# Questions for a nanobody on acylneuraminate cytidylyltransferase

The target is the bacterial enzyme acylneuraminate cytidylyltransferase, and its sequence is: MGKYINNDRILVLIPARGGSKGIPFKNLALVGDKPLIAHTIEAANNCNLSMSVIVSTDSEDIAKIALKFGAEVPFLRPTHLALDHSPTIESVVYTIEKLKNMGRTFDTLILLQPTSPLRSEIDILSALNLFYQSNRQGVVSVSLADVKPILLRTIKSNYLLPLISTSSKSNSSIRRQDMEEVYIVNGAIYINSISEVDSTLSFNDNSIPYIMPRERSIDIDTLEDLEKARALFKVAN

The binder is a nanobody, numbered, like the target, sequentially along the chain shown; it starts as: QVQLVESGGGLVQAGGSLRLSCAASGFTSELDITYWYRQAPGKEREWVAAILWLLGSKEYADSVKGRFTISRDNAKNTVYLQMNSLKPEDTAVYYCYVDSDEDYWGQGTQVTVSA

Folding the sequences together gives this model.
Amino acid sequence: MGKYINNDRILVLIPARGGSKGIPFKNLALVGDKPLIAHTIEAANNCNLSMSVIVSTDSEDIAKIALKFGAEVPFLRPTHLALDHSPTIESVVYTIEKLKNMGRTFDTLILLQPTSPLRSEIDILSALNLFYQSNRQGVVSVSLADVKPILLRTIKSNYLLPLISTSSKSNSSIRRQDMEEVYIVNGAIYINSISEVDSTLSFNDNSIPYIMPRERSIDIDTLEDLEKARALFKVAN
Amino acid sequence: QVQLVESGGGLVQAGGSLRLSCAASGFTSELDITYWYRQAPGKEREWVAAILWLLGSKEYADSVKGRFTISRDNAKNTVYLQMNSLKPEDTAVYYCYVDSDEDYWGQGTQVTVSA
């Protein structure tokens, strides 16, 4: 792995727009004694690899904090790519192309969402190793889901419909405990070859799983999530 | 430890103004965020305004934007909420909250806006 990493030009991209519906200044809210985004910047830097760690933001506040904690912000994200419904892939493609126009080119993308403050350098390094071992197939971090899909229903016209149509046997088969474990994408890590990154790429459809424990998989969206992350951070220290 | 003391609440007629103060004792950090929250009877506590100590950047909930102004005085270690054009629906207990490595809440100050 060490020789492959030394020949690989790695871009770590941390998308962090200034606006948030749930928590004002979410990416700058403290978890422990550091802003939310700082945990992700430090996890990337603590890998001790020759990587470019870049924050993509429209916010001057986020840019200043990112610089303070050791990331680059070579340019701000245009406002039209930082709207509530703007797809992350558009800002990623924009950033790669602008870096290329500045003479900076890369082979590997590591996308790290700042809302996963408990994802560590060990997670990043493990996921990167899976990327190389799989011959550079897309990696996505997941955690064990707390649902059994065969029990899920939708409601249409006041009737229950199974969410998953199965060819499996009757409901009595559920008691045999032959059901597959189910995983959910937790948003903490995505790894792709730069050559496959275009506007059609779906990060959540990366096929190589990096499995994370639920307790390190928290995603911050609400004040309640932030309070849980703070409590888990105290325990982990 | 940070201790927070809110003041400035009271009874006011619709269209009137109040200025709330949140005085902090103890240390504050440039990374701190100070919030004003409010809670009306029977409702969940909701965010109204926030100020980031680092750059003084401010954010407001849509329901108060243009009517409320958050500000700070670093020398007095105090954050203010200027509330103008008050409406009966602004009636609530207003809480100061500092986002630090521990959650600090004030005791709350009552604001009542009569029709």
């Amino acid at each position: 792995m060490g020789k492959y990493i030394n020949n690989d030009r790695i871009l770590v991209l941390i998308p962090a727009r200034g606006g948030s519906k749930g928590i004002p200044f979410k990416n700058l809210a403290l978890v422990g004694d550091k802003p939310l985004i700082a945990h992700t910047i430090e996890a990337a830097n603590n890998c001790n690899l020759s990587m470019s760690v870049i924050v993509s933001t429209d916010s001057e506040d986020i840019a200043k904090i990112a610089l303070k904690f050791g990331a680059e912000v070579p340019f701000l994200r245009p406002t039209h790519l930082a709207l509530d419904h703007s797809p992350t892939i558009e800002s990623v493609v924009y950033t790669i192309e602008k870096l290329k126009n500045m003479g900076r080119t890369f082979d590997t993308l590591i996308l790290l969402q700042p809302t996963s403050p408990l994802r560590s350098e060990i997670d990043i390094l493990s996921a990167l190793n899976l990327f190389y071992q799989s011959n550079r197939q897309g990696v996505v971090s997941v955690s064990l889901a707390d649902v059994k899909p065969i029990l899920l229903r939708t409601i249409k016209s006041n009737y229950l419909l199974p969410l998953i149509s199965t060819s499996s046997k009757s409901n009595s088969s559920i008691r045999r405990q032959d059901m597959e474990e189910v995983y959910i994408v937790n948003g903490a890590i995505y790894i792709n070859s730069i050559s496959e990154v275009d506007s059609t790429l779906s990060f959540n459809d990366n096929s190589i799983p990096y499995i994370m424990p639920r307790e390190r998989s928290i995603d911050i969206d609400t004040l309640e999530d932030l309070e849980k992350a703070r409590a888990l951070f105290k325990v982990a220290n | 430890q940070v201790q927070l003391v809110e003041s400035g609440g009271g009874l006011v007629q619709a269209g009137g103004s109040l200025r709330l103060s949140c005085a902090a004792s103890g240390f504050t950090s440039e990374l701190d965020i100070t919030y004003w929250y409010r809670q009306a009877p029977g409702k969940e506590r909701e965010w109204v305004a926030a100020i980031l100590w680092l750059l003084g950047s401010k954010e407001y909930a849509d329901s108060v934007k243009g009517r409320f102004t958050i500000s700070r005085d670093n020398a007095k270690n105090t954050v203010y909420l200027q509330m103008n054009s008050l409406k009966p629906e602004d009636t609530a207990v207003y809480y100061c909250y500092v986002d630090s490595d521990e959650d600090y809440w004030g005791q709350g100050t009552q604001v009542t806006v009569s029709a």

Every structure here comes from modelling, and so does every change in binding: these are predictions, not laboratory measurements.

## CDR3 beside Ala29 and Arg230

What happens if the acid at binder position 99, in CDR3, becomes a small neutral residue, D99T? Computed binding barely moves, so the starting design remains the reference. There, the binder's Asp99 touches the target's Ala29, hydrogen-bonds to the backbone of Leu30 and forms a salt bridge with Arg230. Thr99 keeps only a hydrogen bond to Arg230. Elsewhere the binder's Tyr97 now meets Leu223, and its Glu102 pairs with Lys234. These new contacts may make up for the lost ones.

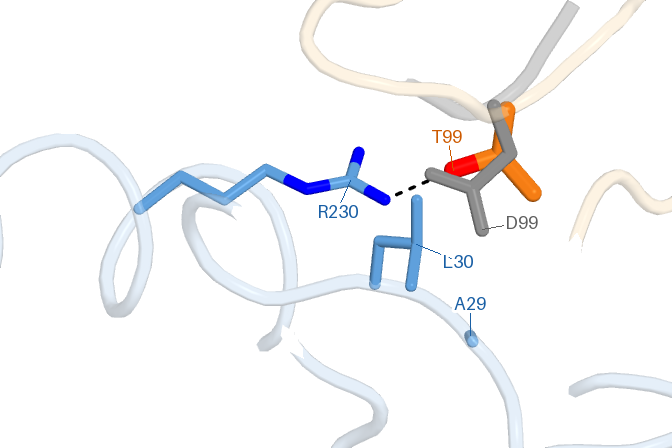
D99T in close-up, with the old side chain gray, the new one orange and the target's Ala29, Leu30 and Arg230 blue. Here and below, any dashes link polar atoms that lie close in one sampled model; the text follows the consensus of the predictions, so the two can differ.

## CDR2 over Pro24, Phe25 and Asp61

Now move to CDR2. Can position 59 take a large aromatic ring, E59Y? Computed binding goes down sharply, and the reference stands. In the reference, the binder's Glu59 lies against the target's Pro24 and Phe25. With Tyr59 the model finds no placement it trusts, so there are no new contacts to interpret. The bulk of the ring may be more than this spot can hold.

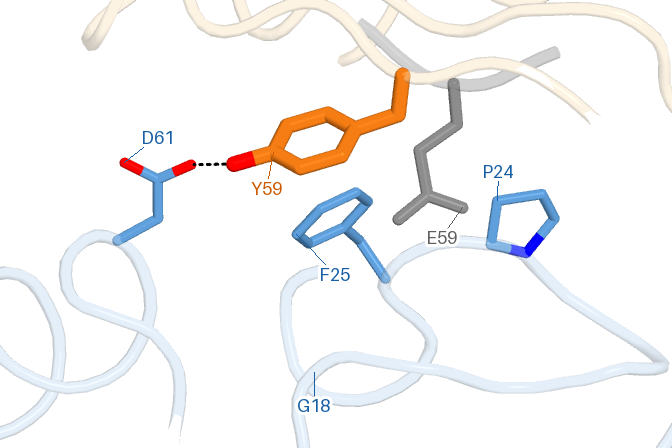
E59Y in close-up, with the target's Gly18, Pro24, Phe25 and Asp61.

Two positions earlier sits a small polar residue. What does a longer, charged one do there, S57E? Again computed binding falls a long way, and the reference is unchanged. The binder's Ser57 rests on the target's Phe25 and hydrogen-bonds to Asp61. Glu57 gives no reliable pose. It is bulkier than Ser, and it is negative like Asp61; either property could be to blame, and this candidate alone cannot say which.

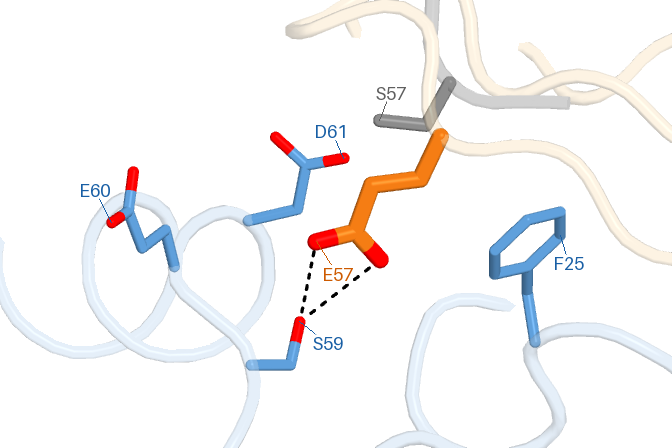
S57E in close-up, with the target's Phe25, Ser59, Glu60 and Asp61.

Back at position 59, suppose the size stays and only the charge goes, E59Q. Does that matter? Hardly: computed binding stays level, and the reference is kept. Gln59 still lies on the target's Pro24 and Phe25, and its side chain adds hydrogen bonds to the backbone of Gly18 and Phe25. The binder's Leu55 also reaches Glu60. Since Gln is close to Glu in size, the negative charge itself seems to count for little here.

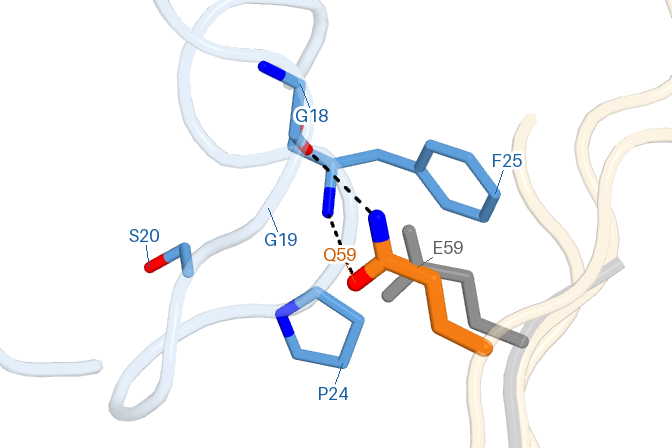
E59Q in close-up, with the target's Gly18, Gly19, Ser20, Pro24 and Phe25.

## CDR3 and CDR1 against the loop

Position 99 has tried a small polar side chain. What about a greasy one, D99L? This time computed binding goes up, and the Leu99 design becomes the reference. The salt bridge to the target's Arg230 and the hydrogen bond to Leu30 are gone. In their place, Leu99 packs against Ala29, Leu226 and the side of Arg230. Nonpolar contact with Ala29 and Leu226 probably suits this spot better than a charge does. Nearby, the binder's Leu31, Leu54 and Leu55 pick up contacts with Ile65, Asp61 and Glu60 respectively.

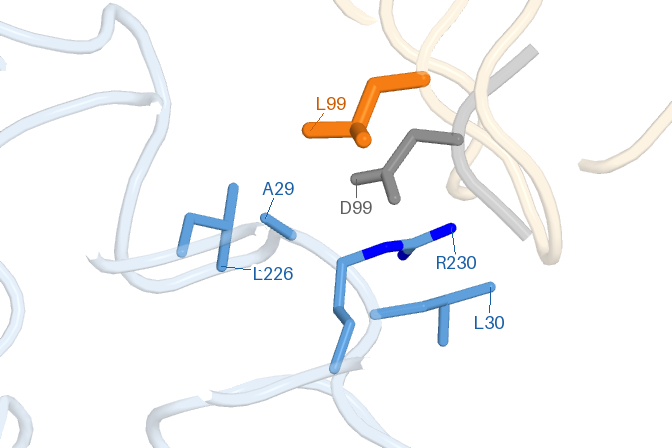
D99L in close-up, with the target's Ala29, Leu30, Leu226 and Arg230.

In CDR1, Tyr35 looks well employed: it touches the target's Ile23 and Pro24, and its side chain hydrogen-bonds to the backbone of Pro24. Can a smaller, purely nonpolar residue replace it, Y35V? It can, for computed binding improves again, and this candidate is the new reference. Yet Val35 keeps only the contact with Pro24, and several contacts elsewhere disappear, among them that of the binder's Glu59 with Pro24. The contact list does not explain the gain, and it is a useful warning that counting contacts is not the same as predicting binding.

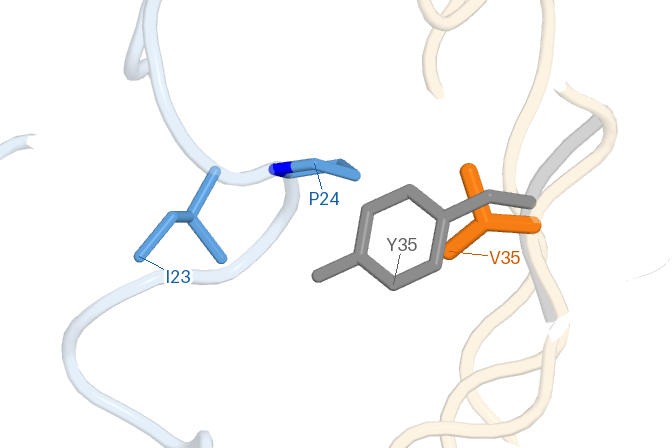
Y35V in close-up, with the target's Ile23 and Pro24.

## CDR2 and CDR3 around Phe25 and Arg230

Leu52 in CDR2 sits against the target's Phe25 and Asp61. With an acid so near, would a positive side chain do well, L52K? No: computed binding drops steeply, and the reference holds. Lys52 forms no salt bridge with Asp61 in the model; it leaves both old partners and lies against Leu28. A likely reason is that a charged side chain is a poor substitute for a greasy one beside Phe25.

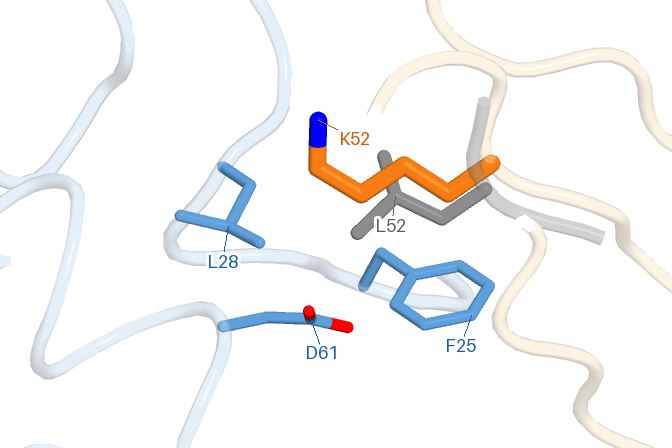
L52K in close-up, with the target's Phe25, Leu28 and Asp61.

If Leu works at position 99, does an aromatic ring that can also hydrogen-bond do as well, L99H? About as well: computed binding is essentially flat, so Leu99 stays in the reference. There it makes only light contact with several target residues, including Ala29, Leu226 and Arg230. His99 packs on Arg230 and hydrogen-bonds to it. Meanwhile the binder's Leu31 loses Pro35 and its Leu52 loses Asp61, which may offset the new bond.

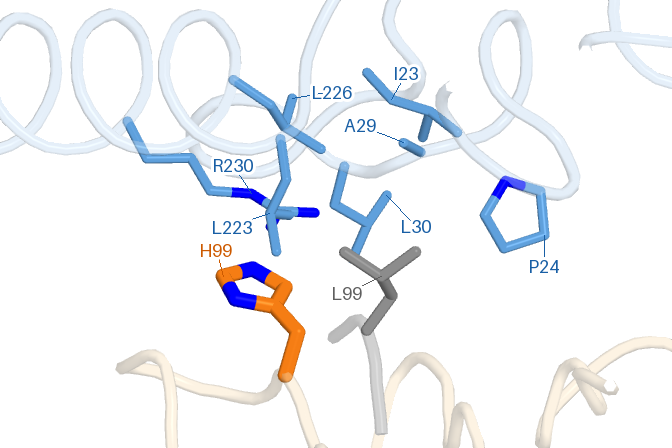
L99H in close-up, with the target residues around it, among them Ala29, Leu226 and Arg230.

How much room is there at position 50 in CDR2, where the binder's Ala50 lies on the target's Pro24 and Phe25? A50V tests it with a slightly larger side chain. Computed binding goes down sharply, and the reference keeps Ala50. Val50 touches the same two residues, though the binder's Ser57 loses its contact with Phe25. The contacts alone hardly account for so large a drop; crowding by the extra bulk is a reasonable guess.

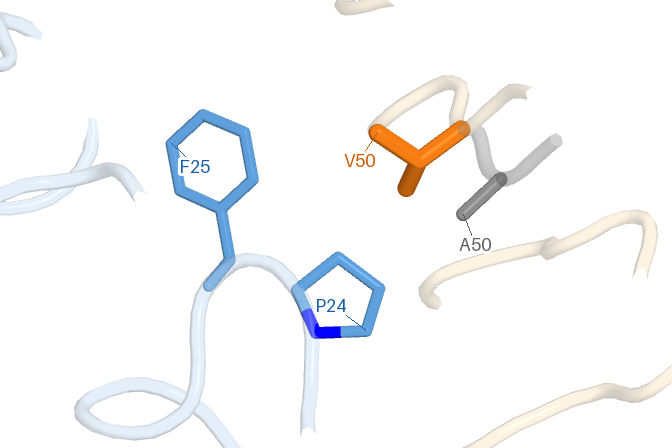
A50V in close-up, with the target's Pro24 and Phe25.

Recall Ser57 and the open question of charge against size. What does an uncharged but bulky residue do there, S57L? Computed binding collapses once more, and the reference is retained. As with Glu57, no trustworthy pose emerges. Repulsion from Asp61 therefore cannot be the whole story. Both replacements are larger than Ser, so limited space is the simpler inference.

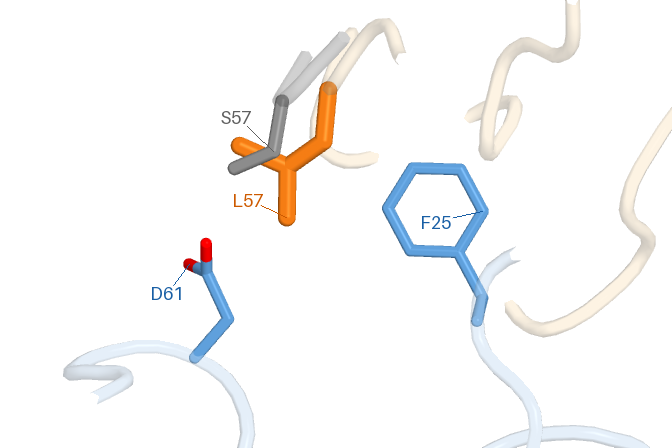
S57L in close-up, with the target's Phe25 and Asp61.

## The outer side of CDR3

The binder's Tyr97 packs on the target's Leu223, with Glu227 not far off. Is a positive charge welcome here, Y97R? Computed binding shows no real change, and Tyr97 stays in the reference. Arg97 gives up Leu223 for a salt bridge with Glu227, but it also comes close to Arg230, another positive charge. Attraction and repulsion may roughly cancel.

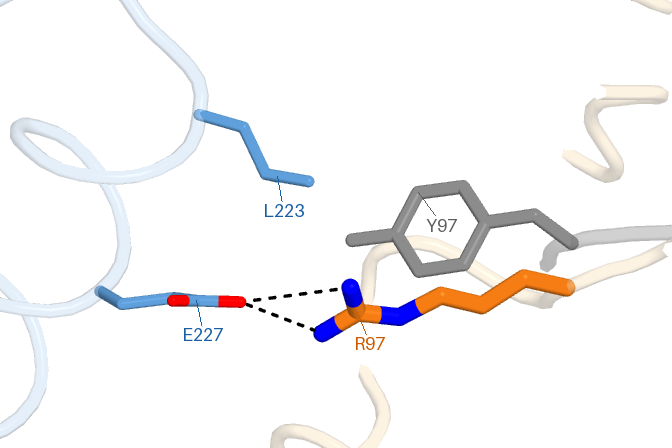
Y97R in close-up, with the target's Leu223 and Glu227.

Asp101 only grazes the target's Leu30 and Gly32. Does a long nonpolar side chain find more to hold, D101M? Computed binding is again much the same, and the reference does not change. Met101 makes only slight contact with Arg230, while the binder's Asp103 loses its salt bridge to that same residue. A position with so little contact may simply have little influence.

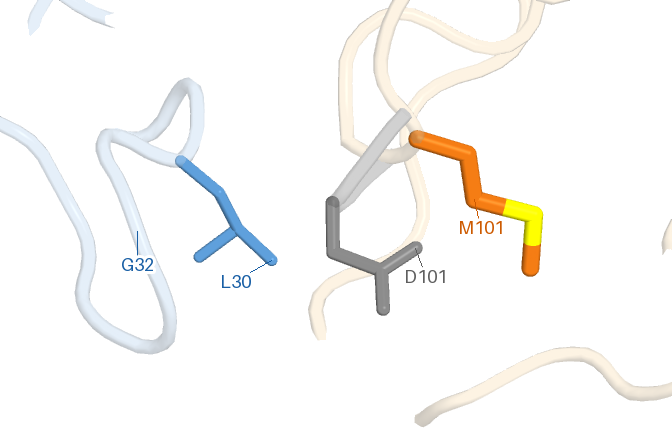
D101M in close-up, with the target's Leu30 and Gly32.

## From CDR2 and CDR3 to CDR1

What if two loops change at once, L55F in CDR2 and D103S in CDR3? Computed binding goes up, and the pair enters the reference. Leu55 lies on the target's Glu60 and Asp61; Phe55 covers Asp61, Lys64 and Ile65. Asp103 has a salt bridge with Arg230 but sits near the like charge of Glu227, whereas Ser103 hydrogen-bonds to both. Broader aromatic contact and relief from repulsion are both plausible reasons, but the mutations arrive together, so neither can claim the gain.

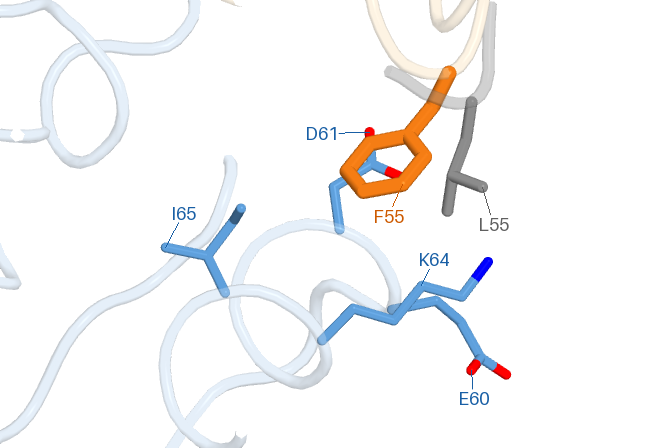
L55F in close-up, with the target's Glu60, Asp61, Lys64 and Ile65.

Can a residue with no steady contact matter at all? In CDR1, D32N swaps an acid for its neutral relative. Computed binding rises, and this candidate becomes the reference. Neither Asp32 nor Asn32 holds a steady target contact, so the contacts offer no explanation. The mutation removes a negative charge, but whether that is the cause remains open.

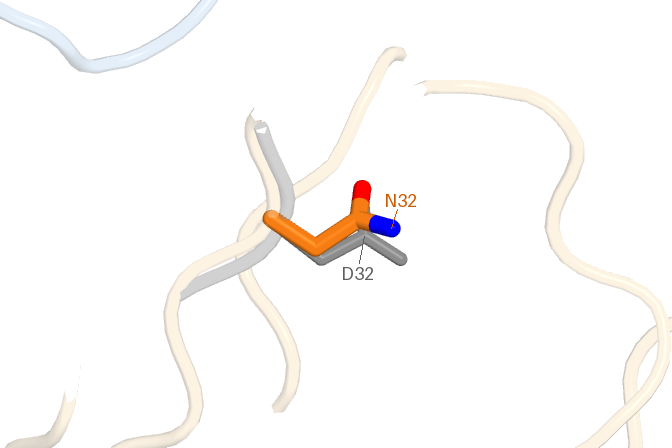
D32N in close-up, with no target residue near enough to be drawn.

The last reference is also the best design overall, with computed binding far above the start. It carries Asn32, Val35, Phe55, Leu99 and Ser103: QVQLVESGGGLVQAGGSLRLSCAASGFTSELNITVWYRQAPGKEREWVAAILWLFGSKEYADSVKGRFTISRDNAKNTVYLQMNSLKPEDTAVYYCYVLSDESYWGQGTQVTVSA

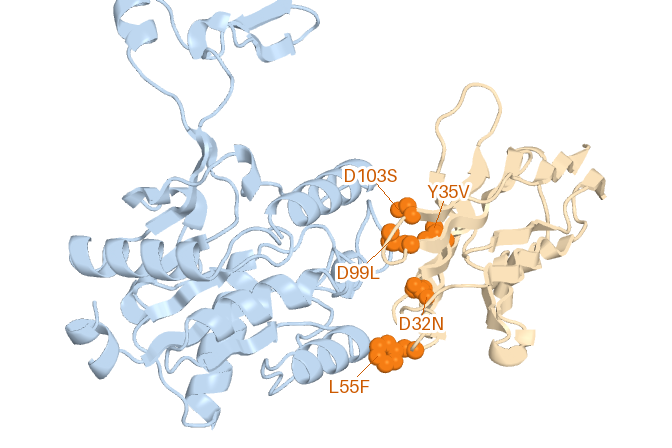
The whole final complex, with the target pale blue, the binder pale orange and the side chains that differ from the start as orange spheres.

## What this target wants from a binder

The predictions favor a compact CDR2 centre over the target's Pro24 and Phe25. Position 50 favors small Ala, and position 57 favors small, polar Ser, which also hydrogen-bonds to Asp61. Position 52 favors greasy Leu over Lys. Position 59 accepts Glu or Gln but not bulky Tyr.

Around this centre, Val35 is preferred to Tyr against Pro24, for reasons the contacts leave unclear. At position 99, Leu is favored over Asp beside Ala29 and Leu226, and His does about as well as Leu. Phe55 with Ser103 is favored as a pair, their separate shares unknown. Asn32 helps without a visible contact. Positions 97 and 101 look tolerant of the single changes tried.

What should be avoided, then? Above all, added bulk at positions 50, 57 and 59, and a charge at position 52.